Editing a minibinder against a SUKH-4 immunity protein

The binder covered a largely acidic surface of a SUKH-4 immunity protein from Actinomycetes, where loops and helices rich in aspartate and glutamate lay beside a more hydrophobic C-terminal tail. The binder, 94 residues long, met this surface with two helices.

Target sequence: MNDEQIARDLADRAEIPYPGEWQRPPFRELRLGDRVFALVASDPGLSDIGVDRADGGVWLLPAEGESAQLNTSAAAFTACSKMYAAAAAEAERLAAADVGDDEDEDRGDAFTEYVLERLAAVDPVAVEDENGLWSVAAEELGYSLPL

Starting binder: MSESDEKLIEKINNDVDGFVMITNKFAEDAGVKVDVEIVVGEDDGDLKELTLIITIKAEESEKSKKVIKKVKKRFKKLSKKLFNKFEAFKKAKQ

The two are predicted to dock like this:
Amino acid sequence: MNDEQIARDLADRAEIPYPGEWQRPPFRELRLGDRVFALVASDPGLSDIGVDRADGGVWLLPAEGESAQLNTSAAAFTACSKMYAAAAAEAERLAAADVGDDEDEDRGDAFTEYVLERLAAVDPVAVEDENGLWSVAAEELGYSLPL
Amino acid sequence: MSESDEKLIEKINNDVDGFVMITNKFAEDAGVKVDVEIVVGEDDGDLKELTLIITIKAEESEKSKKVIKKVKKRFKKLSKKLFNKFEAFKKAKQ
Repeated sequence: MNDEQIARDLADRAEIPYPGEWQRPPFRELRLGDRVFALVASDPGLSDIGVDRADGGVWLLPAEGESAQLNTSAAAFTACSKMYAAAAAEAERLAAADVGDDEDEDRGDAFTEYVLERLAAVDPVAVEDENGLWSVAAEELGYSLPL
Repeated sequence: MSESDEKLIEKINNDVDGFVMITNKFAEDAGVKVDVEIVVGEDDGDLKELTLIITIKAEESEKSKKVIKKVKKRFKKLSKKLFNKFEAFKKAKQ
């Protein structure tokens, strides 16, 4: 995939909980083994987000440690980001109501599962790893809700 | 300690501070207050271990018991996330 196609697929992305800065073409490249990544976001010293030029997969590329795939494609990443943004807005509305409940069950858990299901419907790869960026983002939305 | 070590620790501190602030915002109504301390162990300047210590102070009541149960569950999830990041980071540097 060339830079123009990658930028096009990412153009409509919503904000996500990645602290790194989004890059503009021409993208820097990173070669890891047989894969070549266009670096589309960077958190200096910790990680980059890269798009595999061969298959379009979106990866988290830590400065130290193993790479992890975030999404099957840049288009799927963009769709997940929109899903996340909608869920974050919903969580914000519920938190602003400032009303906990007396139920034994934590409704944050239910909200996390709701977000995970929605993300998986877009791209199952996004939530395969419970410690991955999308899975952690869903958990954090859940525990931002009133106790 | 490297720049990446310092940045990892800063992100862990920020996550913990956010957890404490959010949790206390909602737990206060039930008479529950929470604090979390982070202790990072080093050996020869390398990160070796991460310890999280939670302190839960509460009035005894049925409401506070339910809130404490929820806080403990949320803390367990946070802890699992942070320990996994910390251990993966350490393993990658070996």

Nothing was measured in a laboratory: every structure and outcome here was computed. Each trial edited the parent, meaning the best binder up to that point, and was compared with it.

Trial 1. Lys63→Ala + Lys70→Gln changed the second helix. Lys63 had grazed target Asp102, while Lys70 had salt-bridged target Asp101, hydrogen-bonded that loop's backbone and rested against Asp106 and Leu147. There was reason to expect much weaker binding. No reliable pose emerged, perhaps because neutral side chains could not pair with the acidic loop.

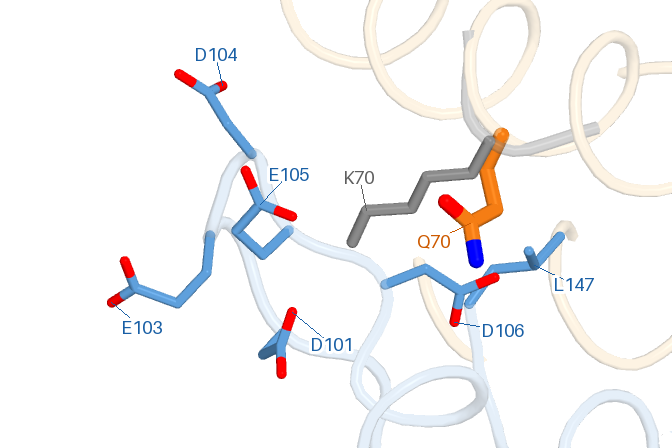
Lys70→Gln is shown with the old side chain gray, the new one orange, and target residues including Asp101, Asp106 and Leu147 blue. In every panel, a dashed line is a polar contact in that particular model; the text goes by what most predictions agree on, which may be fewer bonds.

Trial 2. Lys63→Pro replaced only the lysine grazing target Asp102. The edit boosted predicted binding and entered the parent. Proline made no lasting target contact; elsewhere, binder Lys77 settled against target Tyr143, and binder Asp15 no longer crowded the like-charged target Glu140, although binder Lys80 lost its salt bridge to target Glu130. The benefit was probably indirect.

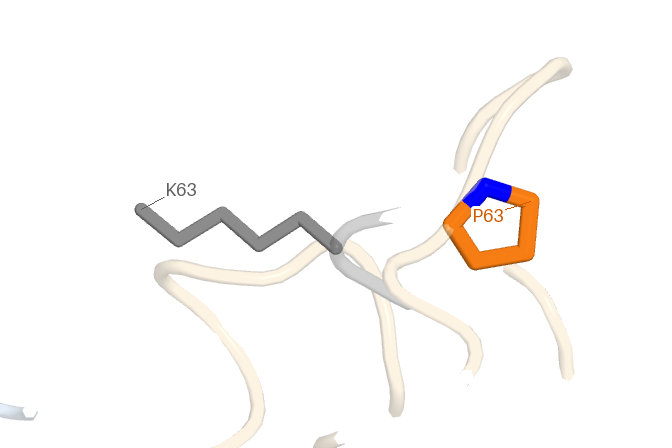
Lys63→Pro is shown with no target residue close enough to draw.

Trial 3. Ile22→Gln + Lys81→Gln replaced an isoleucine lying against target Ser144 and a lysine brushing target Glu139. The substitutions greatly reduced predicted affinity. The binder could not be placed with confidence, and this trial alone could not separate the edits.

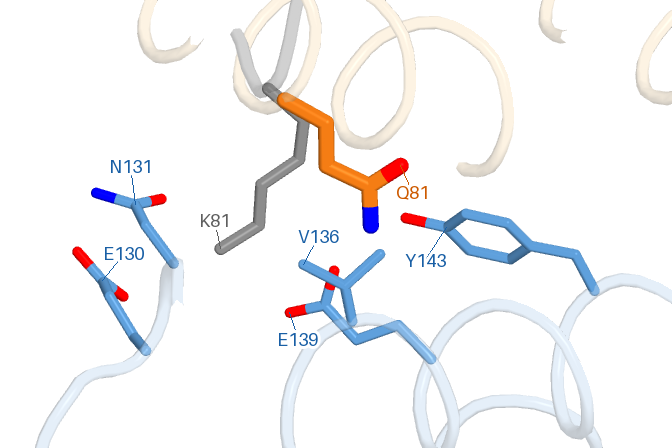
Lys81→Gln is shown near target Val136, Glu139 and Tyr143.

Trial 4. Val67→Ile + Arg74→Lys altered residues facing the target's tail. Val67 had skimmed target Leu147; Arg74 had salt-bridged target Asp106, hydrogen-bonded the backbone of Tyr143 and Leu145, and pressed against Tyr143 and Leu147. Far weaker binding was expected, and no dependable pose was found. Lysine keeps the charge but lacks arginine's broad hydrogen-bonding group, a plausible cause, though Ile67 may have contributed.

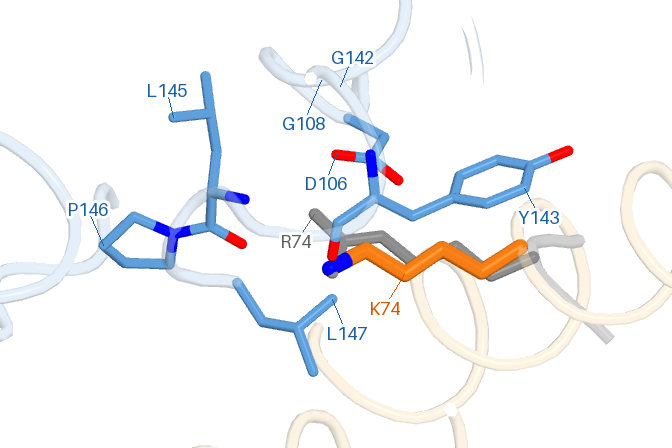
Arg74→Lys is shown with target Asp106, Tyr143, Leu145 and Leu147.

Trial 5. Ala27→Phe + Phe89→Met changed one residue in each helix, in slight contact with target Leu147 and Glu64, respectively. In this binder, the pair sharply reduced modelled binding. The complex was left uncertain. A bulky ring at 27 might have crowded the tail, but the old contacts did not explain the loss.

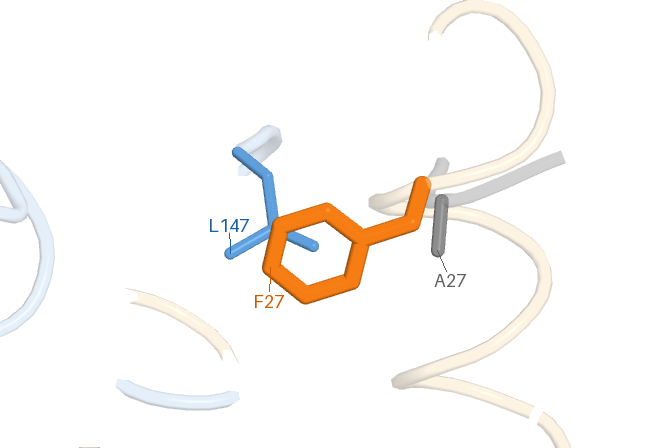
Ala27→Phe is shown beside target Leu147.

Trial 6. Lys81→Gln, by itself, removed the second-helix charge brushing target Glu139. The substitution greatly lowered computed affinity and left no convincing pose, so it could have accounted for trial 3. So faint a contact hardly explained this, but in the starting design Lys81 had salt-bridged target Glu140, suggesting that its charge mattered.

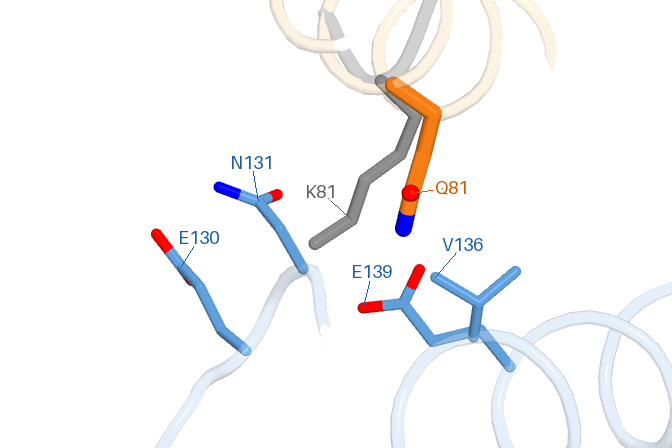
Lys81→Gln is shown with target Glu130, Asn131, Val136 and Glu139.

Trial 7. Ile22→Gln + Thr23→Gln changed first-helix neighbors that had leaned on target Ser144 and grazed target Leu147, respectively. There was reason to expect much stronger binding, and both edits were kept. Gln22 only skimmed the target, whereas Gln23 hydrogen-bonded the backbone of target Tyr143, and binder Lys80 regained target Glu130. Glutamine's longer reach probably let it find a backbone group that threonine could not.

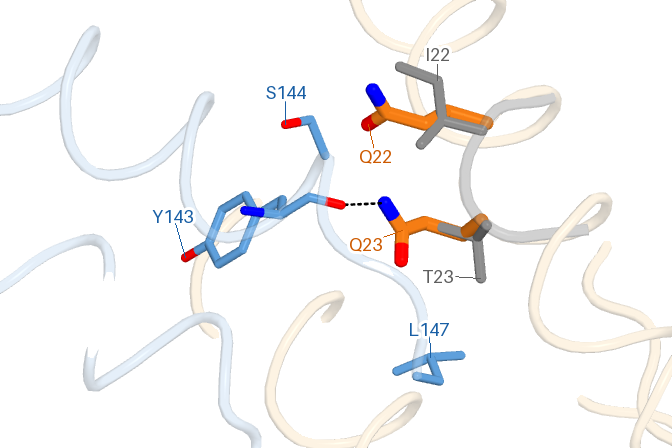
Ile22→Gln + Thr23→Gln is shown with target Tyr143, Ser144 and Leu147.

Trial 8. Lys33→Glu reversed a charge on the first strand, at a position without steady target contact. The edit did not appreciably alter predicted binding and was not kept. Glu33 also found no partner, probably lying too far from the acidic surface for its charge to matter.

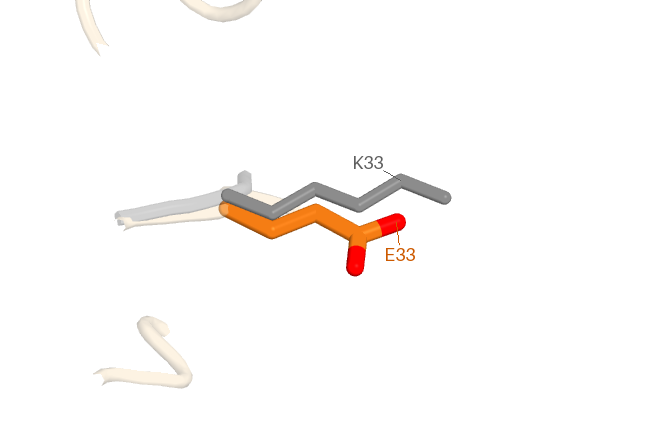
Lys33→Glu is shown with no target residue within drawing range.

Trial 9. Pro63→Lys + Val71→Ile replaced a proline with no regular target partner and a second-helix valine resting on target Leu147. The substitutions enhanced predicted affinity and gave the next parent. Lys63 made no persistent contact, while Ile71 still met Leu147. Its extra carbon may have improved the hydrophobic fit, though that edit was not tested alone.

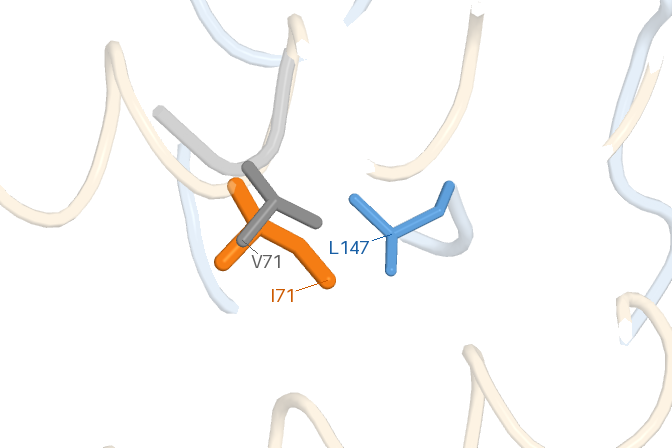
Val71→Ile is shown beside target Leu147.

Trial 10. Ser4→Thr added a methyl group early in the first helix, where serine had brushed target Gly45, Leu46 and Glu64. Binding was expected to be about the same, and the parent stayed. Threonine made the same glancing contacts, apparently adding little.

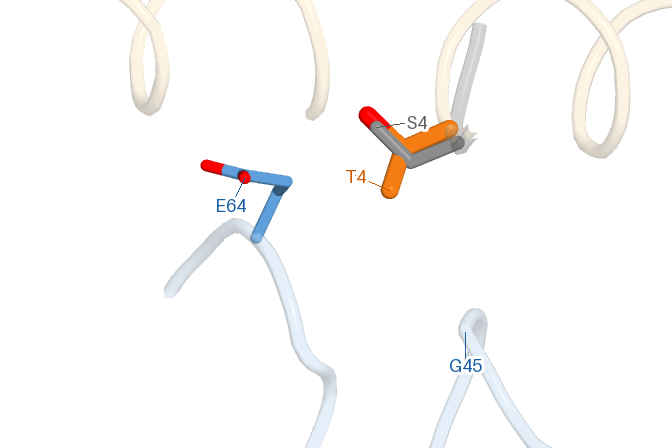
Ser4→Thr is shown with target Gly45 and Glu64.

Trial 11. Phe26→Ser + Phe89→Arg replaced two aromatic rings, the first lying against target Ala95 and the tail from Ser144 to Leu147, the second against target Glu64. The pair boosted modelled binding and was carried forward. Ser26 touched target Pro146 and hydrogen-bonded the Leu147 backbone, while Arg89 salt-bridged Glu64. Binder Lys11 also regained a salt bridge to target Asp43. Polar partners plausibly suited these sites better, but neither edit could be credited alone.

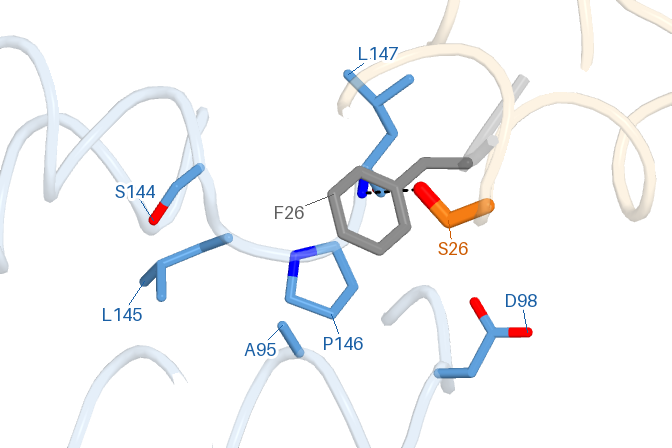
Phe26→Ser is shown with target Ala95, Asp98 and Ser144 through Leu147.

Trial 12. Lys11→Leu + Lys70→Tyr changed a lysine in each helix. Lys11 had paired with target Asp43 and touched Pro19 and Leu46; Lys70 had linked target Asp101 with the Glu103 and Leu147 backbones. The substitutions greatly reduced predicted affinity. No trustworthy pose remained, probably because uncharged side chains could not replace the salt bridges.

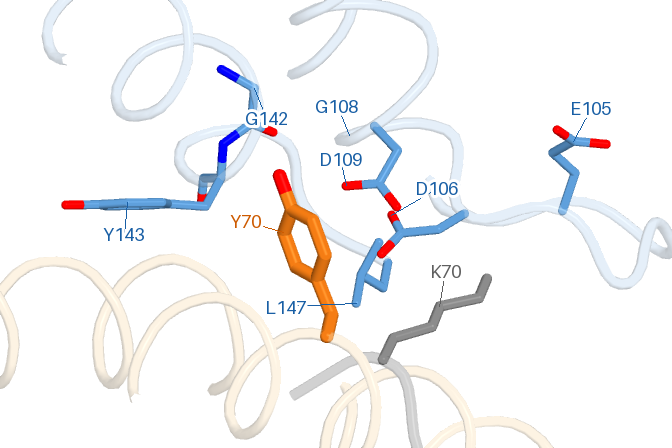
Lys70→Tyr is shown near target Asp106, Asp109, Tyr143 and Leu147.

Trial 13. Gln22→Ile restored the original residue where glutamine now rested on target Ser144. There was reason to expect little change in binding, so Gln22 stayed. Isoleucine made the same contact, suggesting that the gain in trial 7 came mainly from Gln23.

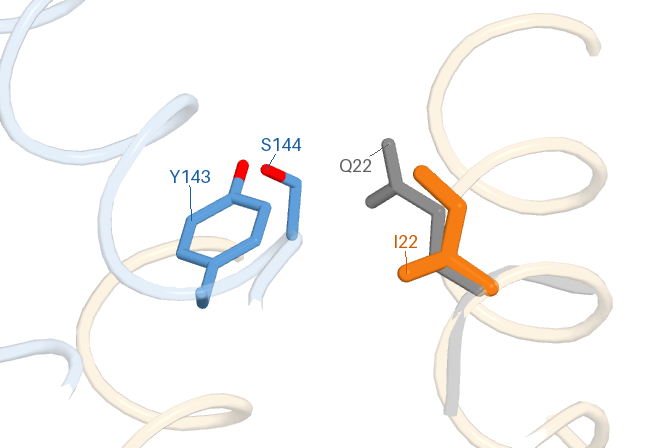
Gln22→Ile is shown with target Tyr143 and Ser144.

Trial 14. Ser4→His + Arg74→Leu replaced a serine against target Gly45 and the arginine joining target Asp106 to the tail's backbone. In this binder, the edits severely reduced computed binding. No pose was well defined. Leucine can make none of arginine's polar contacts, a likely explanation, although histidine's effect was not separated.

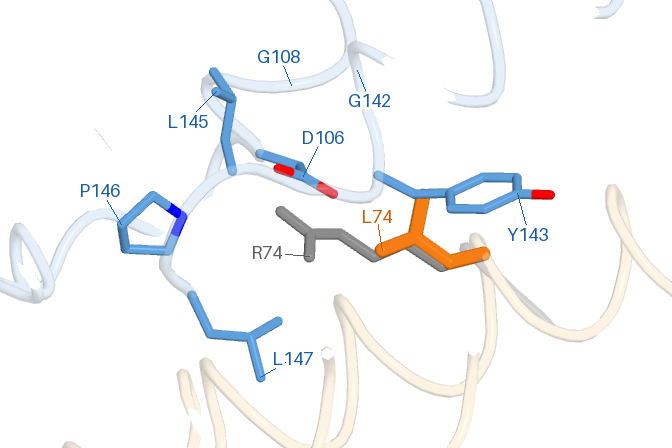
Arg74→Leu is shown with target Asp106, Tyr143, Leu145 and Leu147.

Trial 15. Lys7→Arg + Gln23→Met changed a first-helix lysine that engaged target Asp43, Pro44 and Leu46, and the glutamine bonded to the backbone of target Tyr143. The substitutions lowered predicted affinity by a wide margin. Arg7 preserved the lysine's contacts, but Met23 lay against target Leu147 without the hydrogen bond, and binder Lys70 lost its bond to the Leu147 backbone. These losses seemed the likelier cause.

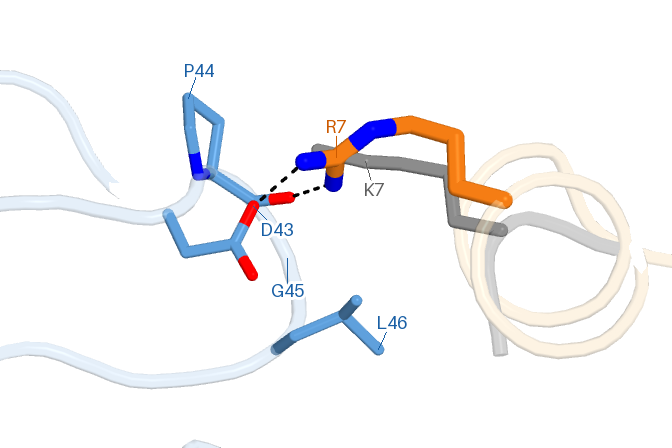
Lys7→Arg is shown with target Asp43, Pro44, Gly45 and Leu46.

Trial 16. Arg74→Lys + Lys81→Arg swapped two basic residues. Arg74 had held target Asp106 and the tail, while Lys81 had touched target Val136 and salt-bridged Glu140. Much weaker binding was expected, with no reliable placement of the binder. Net charge was unchanged, so side-chain shape probably mattered at one or both positions.

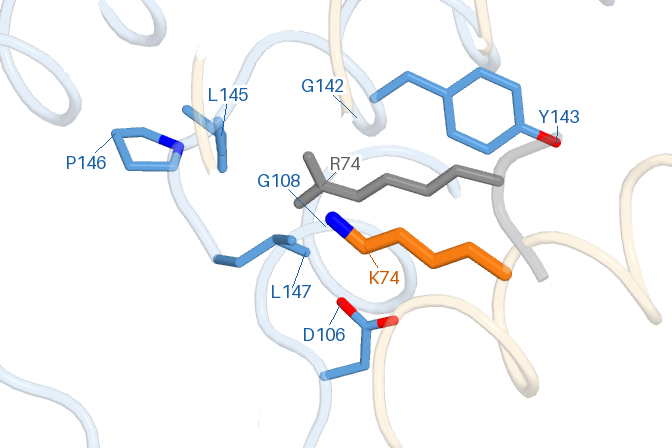
Arg74→Lys is shown near target Asp106, Tyr143 and Leu145 through Leu147.

Trial 17. Lys7→Arg + Ile71→Ala changed the lysine paired with target Asp43 and the isoleucine against target Leu147. The pair reduced modelled binding and was dropped. Ala71 scarcely reached Leu147, and Arg7 kept its contacts with target Pro44 and Leu46 but lacked the salt bridge. Either loss could have contributed.

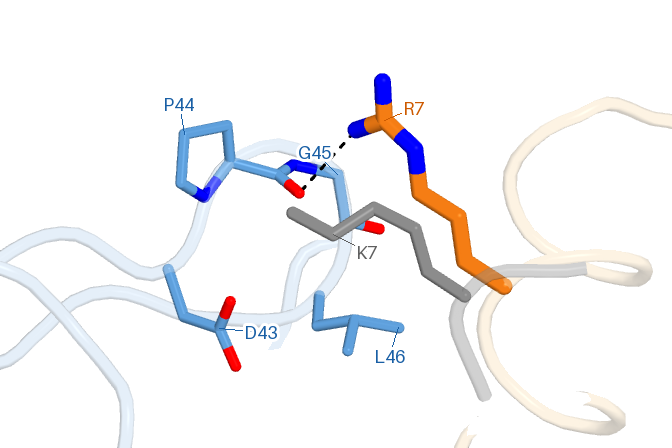
Lys7→Arg is shown beside target Asp43 through Leu46.

The best design came from trial 11 and was predicted to bind far better than the start. It carried Ile22→Gln + Thr23→Gln + Phe26→Ser + Val71→Ile + Phe89→Arg, with position 63 back at lysine.

Final binder: MSESDEKLIEKINNDVDGFVMQQNKSAEDAGVKVDVEIVVGEDDGDLKELTLIITIKAEESEKSKKVIKKIKKRFKKLSKKLFNKFEARKKAKQ

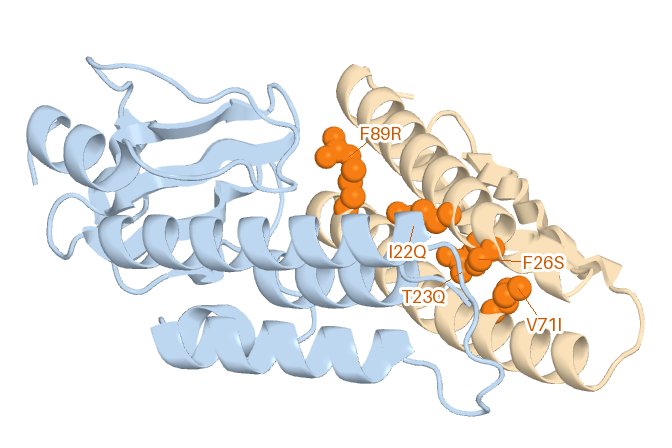
The final complex is shown with the target pale blue, the binder pale orange, and side chains that differ from the start as orange spheres.

The predictions favored a binder that matched the target's acids with positive charges and hydrogen-bonded the backbone of its tail. Binder Lys70 and Arg74 did both, while Lys7, Lys11, Lys81 and Arg89 supplied further salt bridges, as did the untested Lys66, Lys73, Lys77 and Lys80. Around the tail, the favored binder had glutamine at 23, a small polar serine at 26 and a hydrophobic isoleucine at 71, though each arrived with another edit. Positions 22 and 33 tolerated the alternatives tried, and position 4 accepted threonine.

The clearest change to avoid was neutralizing Lys81, which alone sharply weakened predicted binding. Paired edits also argued against removing the charge at 70, replacing Arg74 even with lysine, giving up the hydrogen bond at 23, or shrinking the side chain at 71.